# Nanobody design against an ACAD9/ACADV-like C-terminal domain

The starting design was a 122-residue nanobody (VHH) that lay across a helical surface of its target, an ACAD9/ACADV-like C-terminal domain-containing protein from a Verrucomicrobiota bacterium. All structures and binding outcomes here were computed, not measured.

Target sequence: MPVQGDQLRGHARQLGHLIRRFNFAVNRALITYREPILDMQLVQERIANAAMDLFASTCVLSRLDGEIQFARRNGDAAAPDHSAANLFLRQSFRRIRGFLAGLTNNDDKSVLATADSCLVEPHS

Starting binder: QVQLVESGGGSVQPGESLRLSCQASGRDASINIWAWYRQAPGKQRELVARIFRNGEAKYGDSAWGRFTISRDNTRNTVYLQMTSLNVEDTAVYYCNGFKFTIGRIAIVPFYWGRGTQVTVSS

Computed backbone of the complex, before any changes:
Amino acid sequence: MPVQGDQLRGHARQLGHLIRRFNFAVNRALITYREPILDMQLVQERIANAAMDLFASTCVLSRLDGEIQFARRNGDAAAPDHSAANLFLRQSFRRIRGFLAGLTNNDDKSVLATADSCLVEPHS
Amino acid sequence: QVQLVESGGGSVQPGESLRLSCQASGRDASINIWAWYRQAPGKQRELVARIFRNGEAKYGDSAWGRFTISRDNTRNTVYLQMTSLNVEDTAVYYCNGFKFTIGRIAIVPFYWGRGTQVTVSS
């Protein structure tokens, strides 16, 4: 097995794990917050951002897989074009973990209270 | 289940304006968070704008100051008013909708439209 194939499989396992965590964390947040979640924009935004990073990571992983298979078939001489994809995936997975961890454990009340005390009248 | 259909794309010259629409249809087609994304050839899909149920909007760096997102909840429709278009805005524009189910088990939380082409060329 080529080393690049092992990295690909590692990314695929992590992505699968994060998809399952996403489903669990979102369901937990909906149960915890119930109807008030409809007005909790910071929580909603974390859910949306995590979902979009999962989507983008799936696309990058699929592209990386295709590139590796093509290189294997044509006598792989070039190596490092995959470094950017690997970096993106590592950063994306980190962001996803942060977003999911913040659905029920966050400082939103303090952030909103601070923003209210610092509010400036809109220019209207 | 829920379908999102974009419209309003087309070809325009730099400096011109264009208005995109996206309508949700199907069983219980209300959407909590609407967004517009775009994807130019060879690039990743990027956030253009997002709007919440209360009408509060957030914009991506590329859209700030030029584009306006709005929504009509009675028609289950989101709009993107684009002004001062330039060649860099050429892309397929996708609407995206997040729907949160209250109560028991969450349903698949988001939907994509098929996309509408916007082309800006001299």
């Amino acid at each position: 097995m080529p080393v690049q194939g092992d990295q690909l499989r590692g990314h695929a396992r992590q992505l699968g794990h994060l998809i399952r965590r996403f489903n669990f964390a979102v369901n937990r947040a909906l149960i915890t917050y119930r109807e008030p979640i409809l007005d909790m924009q910071l929580v909603q935004e974390r859910i949306a951002n995590a979902a979009m990073d999962l989507f983008a990571s799936t696309c990058v992983l699929s592209r990386l897989d295709g590139e590796i298979q093509f290189a294997r078939r044509n006598g792989d001489a070039a190596a490092p074009d995959h470094s950017a994809a690997n970096l993106f995936l590592r950063q994306s997975f980190r962001r996803i973990r942060g977003f999911l961890a913040g659905l029920t454990n966050n400082d939103d009340k303090s952030v909103l209270a601070t923003a209210d005390s610092c509010l400036v009248e809109p220019h209207s | 289940q829920v379908q999102l259909v974009e419209s309003g794309g087309g070809s325009v010259q730099p400096g011109e304006s264009l208005r995109l629409s996206c309508q949700a249809s199907g069983r219980d087609a209300s959407i909590n968070i609407w967004a517009w994304y775009r994807q130019a050839p060879g690039k990743q899909r990027e956030l253009v704008a997002r709007i919440f149920r209360n009408g509060e909007a957030k914009y991506g760096d590329s859209a700030w100051g030029r584009f306006t997102i709005s929504r009509d909840n009675t028609r289950n429709t989101v709009y993107l008013q684009m002004t001062s278009l330039n060649v860099e805005d050429t892309a397929v524009y996708y609407c995206n909708g997040f729907k949160f189910t209250i109560g028991r088990i969450a349903i698949v939380p988001f939907y994509w439209g098929r996309g509408t082409q916007v082309t800006v060329s001299s």

Numbering is sequential along each chain and follows no antibody scheme. The binder's CDR2 met a polar patch, where R50 and K58 formed salt bridges with target E45, and F52, N54 and E56 gathered around target Q41. In CDR3, F98, F100, I102 and F110 covered a largely nonpolar stretch that included target L30, L38, I47, A48 and A51. Framework residues Y37, R45 and W112 rested on the patch formed by target M52 and F55.

Each round was built on, and compared with, the best design up to that point, called the parent sequence.

## Round 1: N32Q/I105L

Binder N32 in CDR1 only grazed target L38, as I105 in CDR3 did target N27. In this binder, N32Q/I105L sharply reduced predicted binding, and the parent sequence was retained. The variant could not be placed reliably on the target. Such faint original contacts do not explain so large a loss.

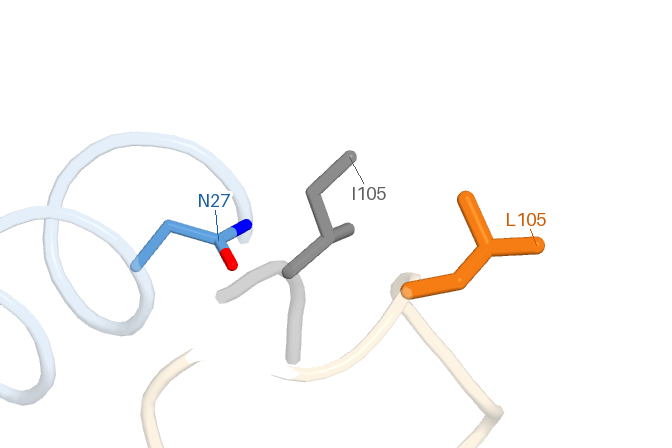
I105L beside target N27, overlaid on the parent's pose, with the old side chain gray, the new one orange and the target blue. Throughout, dashed lines are the polar contacts of just the one model drawn; the text follows the consensus of the predictions, so the two can differ.

## Round 2: K58R/V108I

Binder K58 lay against target E45 and formed a salt bridge with it, while V108 had no stable contact. Under K58R/V108I, predicted affinity moved upward, and both mutations were carried forward. R58 kept the salt bridge, and I108 reached target V26 and L30. Isoleucine's extra carbon plausibly closed a hydrophobic gap, although the two mutations were not tested apart.

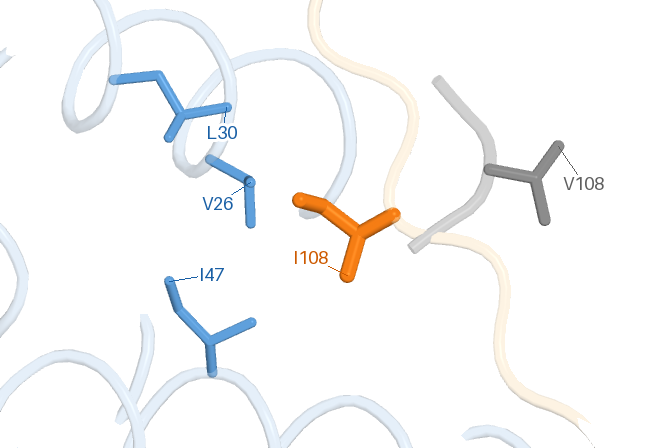
V108I with target V26, L30 and I47.

## Round 3: I108S/F110Y

Binder I108 sat against target V26 and L30, and F110 against target A51, M52 and F55. The binder with I108S/F110Y was a far weaker predicted hit than the parent sequence and was dropped. No dependable binding mode emerged. Both mutations brought hydroxyl groups to nonpolar surfaces, where burying them without hydrogen-bond partners was probably costly.

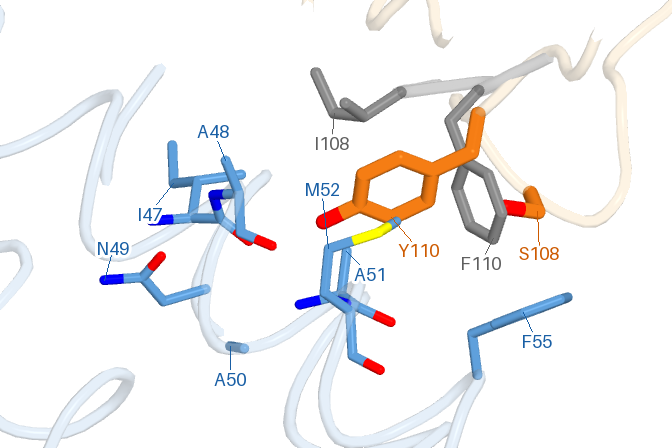
I108S/F110Y overlaid on the parent's pose, near target I47, A48, A51, M52 and F55.

## Round 4: R50Y/F52L/A106I

Binder R50 paired with target E45 and hydrogen-bonded to target N49, while F52 covered target Q41 and E45. A106 touched target N27 and L30, with a backbone hydrogen bond to the former. The predicted outcome for binding was a steep decline, so the parent sequence stood. The variant's placement was uncertain. Losing the arginine's charge and the flat ring at position 52 could each have contributed, as could the branched isoleucine.

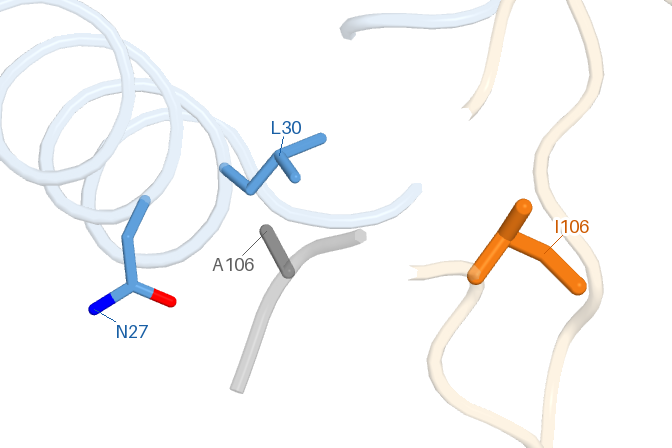
A106I overlaid on the parent's pose, with target N27 and L30.

## Round 5: F52Q/A106Y

Binder F52 lay over target Q41 and E45, and A106 met target N27 and L30. In this binder, F52Q/A106Y greatly reduced modelled binding, and neither mutation was kept. No trustworthy complex was obtained. This second loss involving F52 suggested that its ring mattered, though position 106 had changed with it both times.

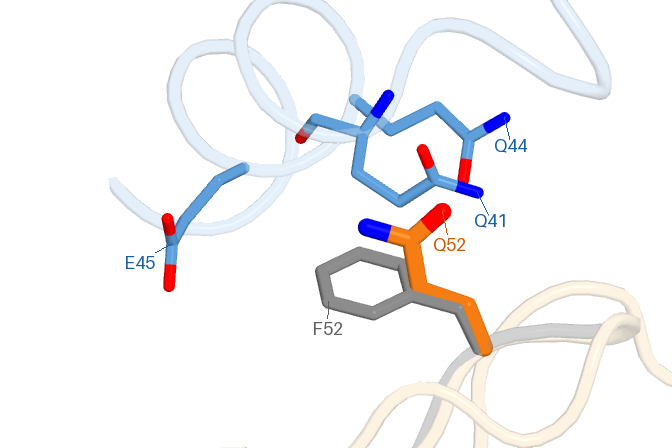
F52Q overlaid on the parent's pose, with target Q41, Q44 and E45.

## Round 6: I108V/F110N

Binder I108 contacted target V26 and L30, and F110 spanned target A51, M52 and F55. Under I108V/F110N, expected affinity moved far downward, leaving the parent sequence in place. The variant had no well-defined position on the target. Valine had been tolerated in the starting design, so suspicion fell more on the small, polar asparagine, a poor substitute for a ring on a hydrophobic surface.

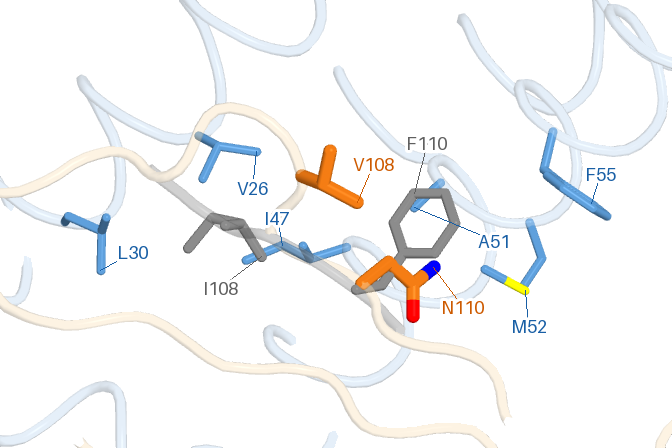
I108V/F110N overlaid on the parent's pose, with target V26, L30, I47, A51, M52 and F55.

## Round 7: I33T

Binder I33 in CDR1 pressed a nonpolar side chain against target Q44. The binder with I33T was a stronger predicted hit than the parent sequence and replaced it. T33 hydrogen-bonded to target Q44, and the whole binder shifted. Binder N32 gained contact with target L38, R45 reached target M52, and R53 formed a salt bridge with target D39. In exchange, R50 lost its bond to target N49, and F98 left target A51 and M52. A small hydroxyl-bearing side chain probably suited the glutamine's amide better and allowed the new seating.

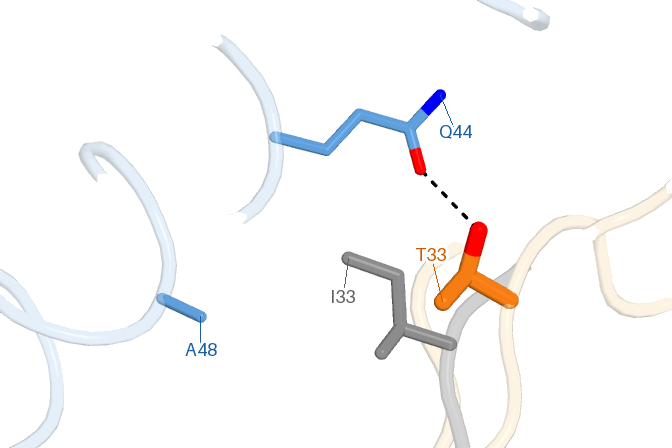
I33T with target Q44 and A48.

## Round 8: T101N/A106P

Binder T101 had no lasting contact, and A106 made a backbone hydrogen bond to target N27. With both changed, the computed outcome for binding was an improvement, and the pair was adopted. N101 only brushed target L30, while P106 rested against it in place of the earlier hydrogen bond. Binder I108 settled onto target V26, L30 and I47, as F98 withdrew from that isoleucine. Proline may have stiffened CDR3 in a useful shape, but its effect was not isolated.

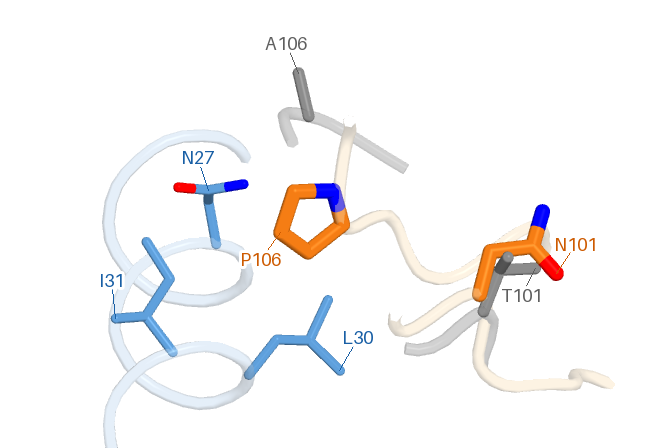
T101N/A106P with target N27, L30 and I31, the old binder overlaid on the new pose.

## Round 9: R53P

Binder R53 leaned on target L38 and formed a salt bridge with target D39. In this binder, R53P severely reduced predicted binding and was discarded. The variant found no reliable pose. Proline cannot pair with aspartate and also restricts the backbone, so the loss may reflect the missing charge, a distorted CDR2 or both.

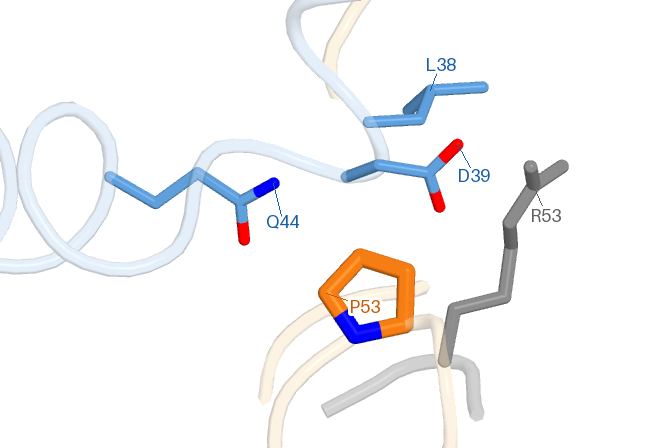
R53P with target L38, D39 and Q44.

## Round 10: I107L/F110P

Binder I107 skimmed target L30, and F110 covered target I47, A48 and A51. Under I107L/F110P, computed affinity moved downward, and the parent sequence was kept. L107 reached target V26, but P110 held no consistent contact. Binder I108 also lost target L30 and I47, and F98 lost target Q44. One new contact apparently could not offset the missing ring and the looser packing around it.

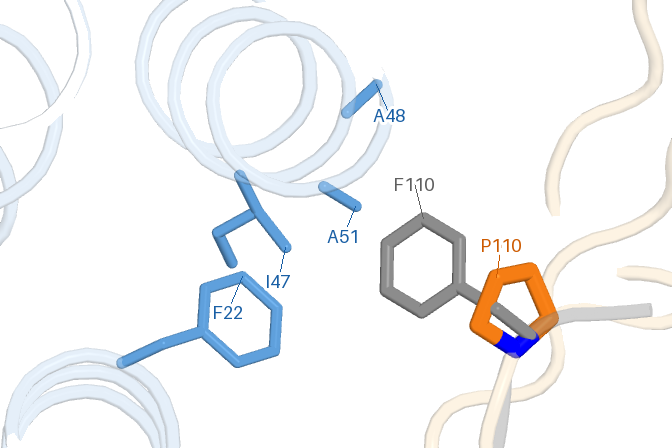
F110P with target F22, I47, A48 and A51.

## Round 11: I31M/I102L/P106M

Binder I31 had no stable partner, I102 lay against target R34 and L38, and P106 against target L30. The binder with I31M/I102L/P106M was predicted to be a stronger hit and became the parent sequence. M31 still made no regular contact, and L102 moved onto target E35. M106 restored the backbone hydrogen bond to target N27 and covered target L30 and I31, while binder R50 regained its salt bridge with target E45. Methionine offers reach and a backbone NH that proline lacks, a plausible contribution to the shared gain.

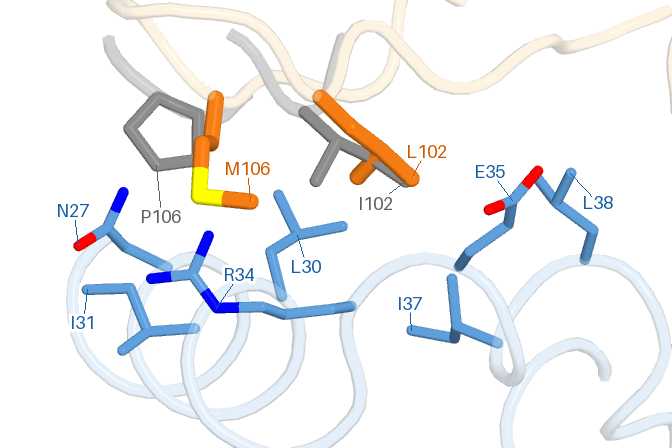
I102L and P106M with target N27, L30, I31, R34, E35 and L38.

## Round 12: M106V

Binder M106 lay across target L30 and I31, with a backbone hydrogen bond to target N27. When it became valine, the predicted outcome for binding was a decline, so methionine stayed. V106 preserved the hydrogen bond but lost the packing, and binder I108 slipped off target I47. The short, branched side chain probably could not reach the nonpolar patch.

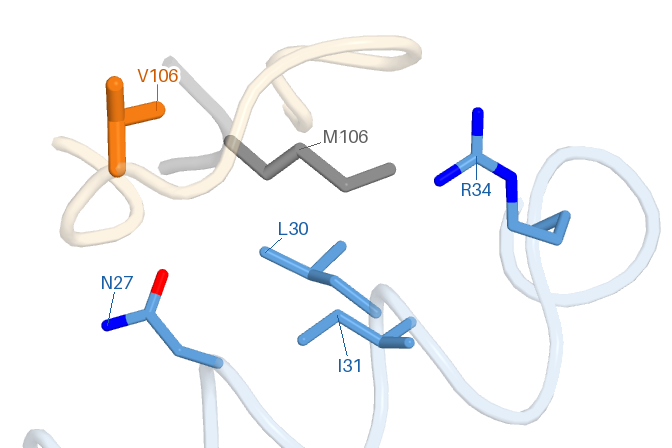
M106V with target N27, L30, I31 and R34.

## Round 13: I108P

Binder I108 nestled among target V26, L30 and I47. In this binder, I108P reduced expected binding and was not carried forward. P108 made no persistent contact, and binder M106 came away from target L30 and I31. Together with round 12, this suggested that positions 106 and 108 helped hold each other against the target.

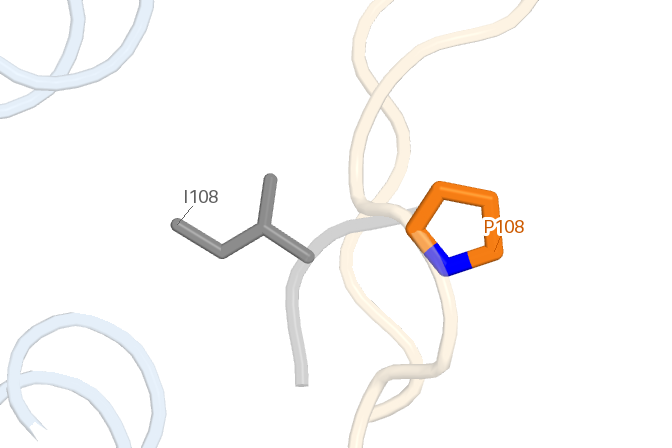
I108P, with the old binder overlaid on the new pose.

## Round 14: R53E/L102I

Binder R53 touched target L38 and paired with target D39, while L102 rested on target E35. Under R53E/L102I, modelled affinity moved steeply downward, and the parent sequence remained. No credible placement was found. Earlier parents had carried I102, so the likelier cause was the charge reversal, which would set a glutamate against the target's aspartate.

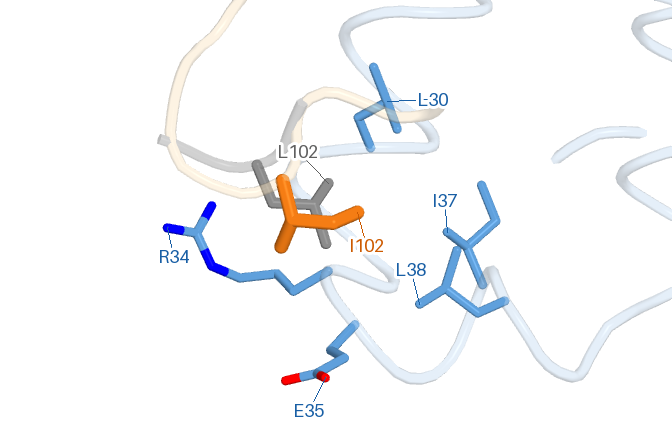
L102I with target L30, R34, E35, I37 and L38.

## Round 15: I108L/F110V

Binder I108 engaged target V26, L30 and I47, and F110 engaged target I47, A48 and A51. The binder with I108L/F110V was a much weaker predicted hit than the parent sequence and was set aside. L108 contacted target F22 instead, and V110 only grazed target F22, I47 and A51. Binder F98 picked up target I47 and A48, but the hydrogen bonds from N54 to target Q41 and from M106 to target N27 disappeared. Both replacements were hydrophobic, which suggested that size and shape mattered too.

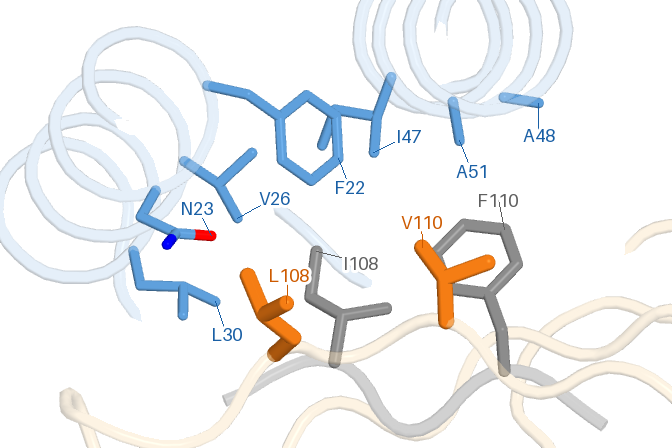
I108L/F110V with target F22, V26, L30, I47, A48 and A51.

## Round 16: M106F

Binder M106 covered target L30 and I31 and had a backbone hydrogen bond to target N27. With phenylalanine there, the predicted outcome for binding was essentially no change, and the parent sequence was retained. F106 kept those interactions and also touched target R34. The site appeared to have room for a ring without rewarding the added contact.

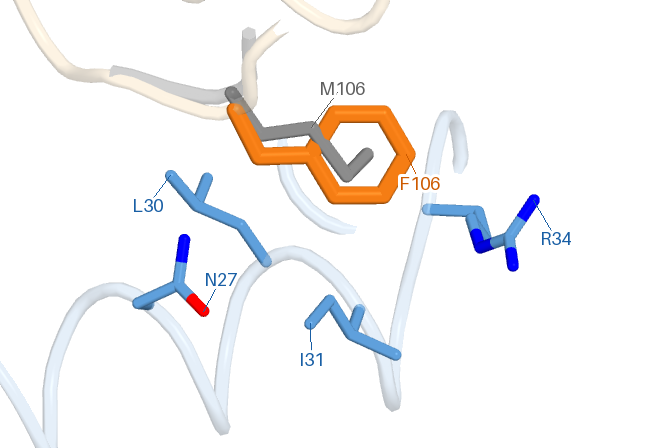
M106F with target N27, L30, I31 and R34.

## The best design

The best design came from round 11 and was predicted to bind far better than the start, with a confidently modelled interface. Relative to the start, it carried I31M/I33T/K58R/T101N/I102L/A106M/V108I.

Final binder: QVQLVESGGGSVQPGESLRLSCQASGRDASMNTWAWYRQAPGKQRELVARIFRNGEARYGDSAWGRFTISRDNTRNTVYLQMTSLNVEDTAVYYCNGFKFNLGRIMIIPFYWGRGTQVTVSS

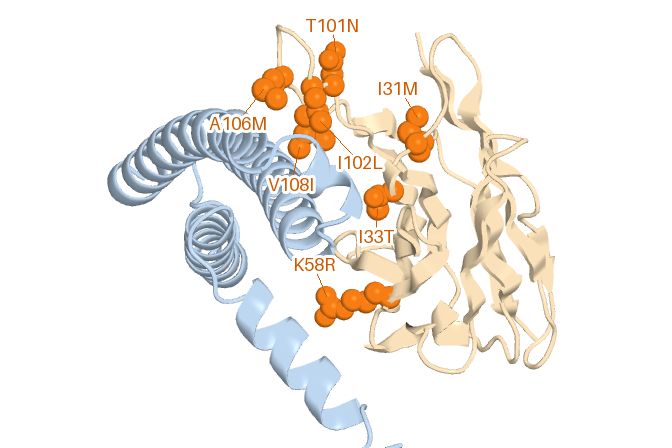
The final complex, with the target pale blue, the binder pale orange and the side chains that differ from the start as orange spheres.

## What this target wants from a binder

On the target's nonpolar face, the predictions favored well-fitted hydrophobic side chains in CDR3. These were methionine or phenylalanine at 106 over target L30 and I31, isoleucine at 108 among target V26, L30 and I47, and phenylalanine at 110 across target I47, A48 and A51. Every variant lacking F110 fared worse, though each carried another mutation. Binder F100 and framework residues Y37, R45 and W112 extended the packing but were never varied.

On the polar patch, the predictions favored hydrogen bonding and complementary charge: threonine at 33 for target Q44, and arginines at 53 and 50 for target D39 and E45, with the ring of binder F52 alongside. The evidence was firmest for T33 and R53, because those positions were changed alone.

The predictions argued against proline or a negative charge at 53, a swap of methionine for valine at 106, and polar, smaller or differently branched side chains at 108 and 110. Even conservative substitutions accompanied large predicted losses, so chemical similarity alone was a poor guide.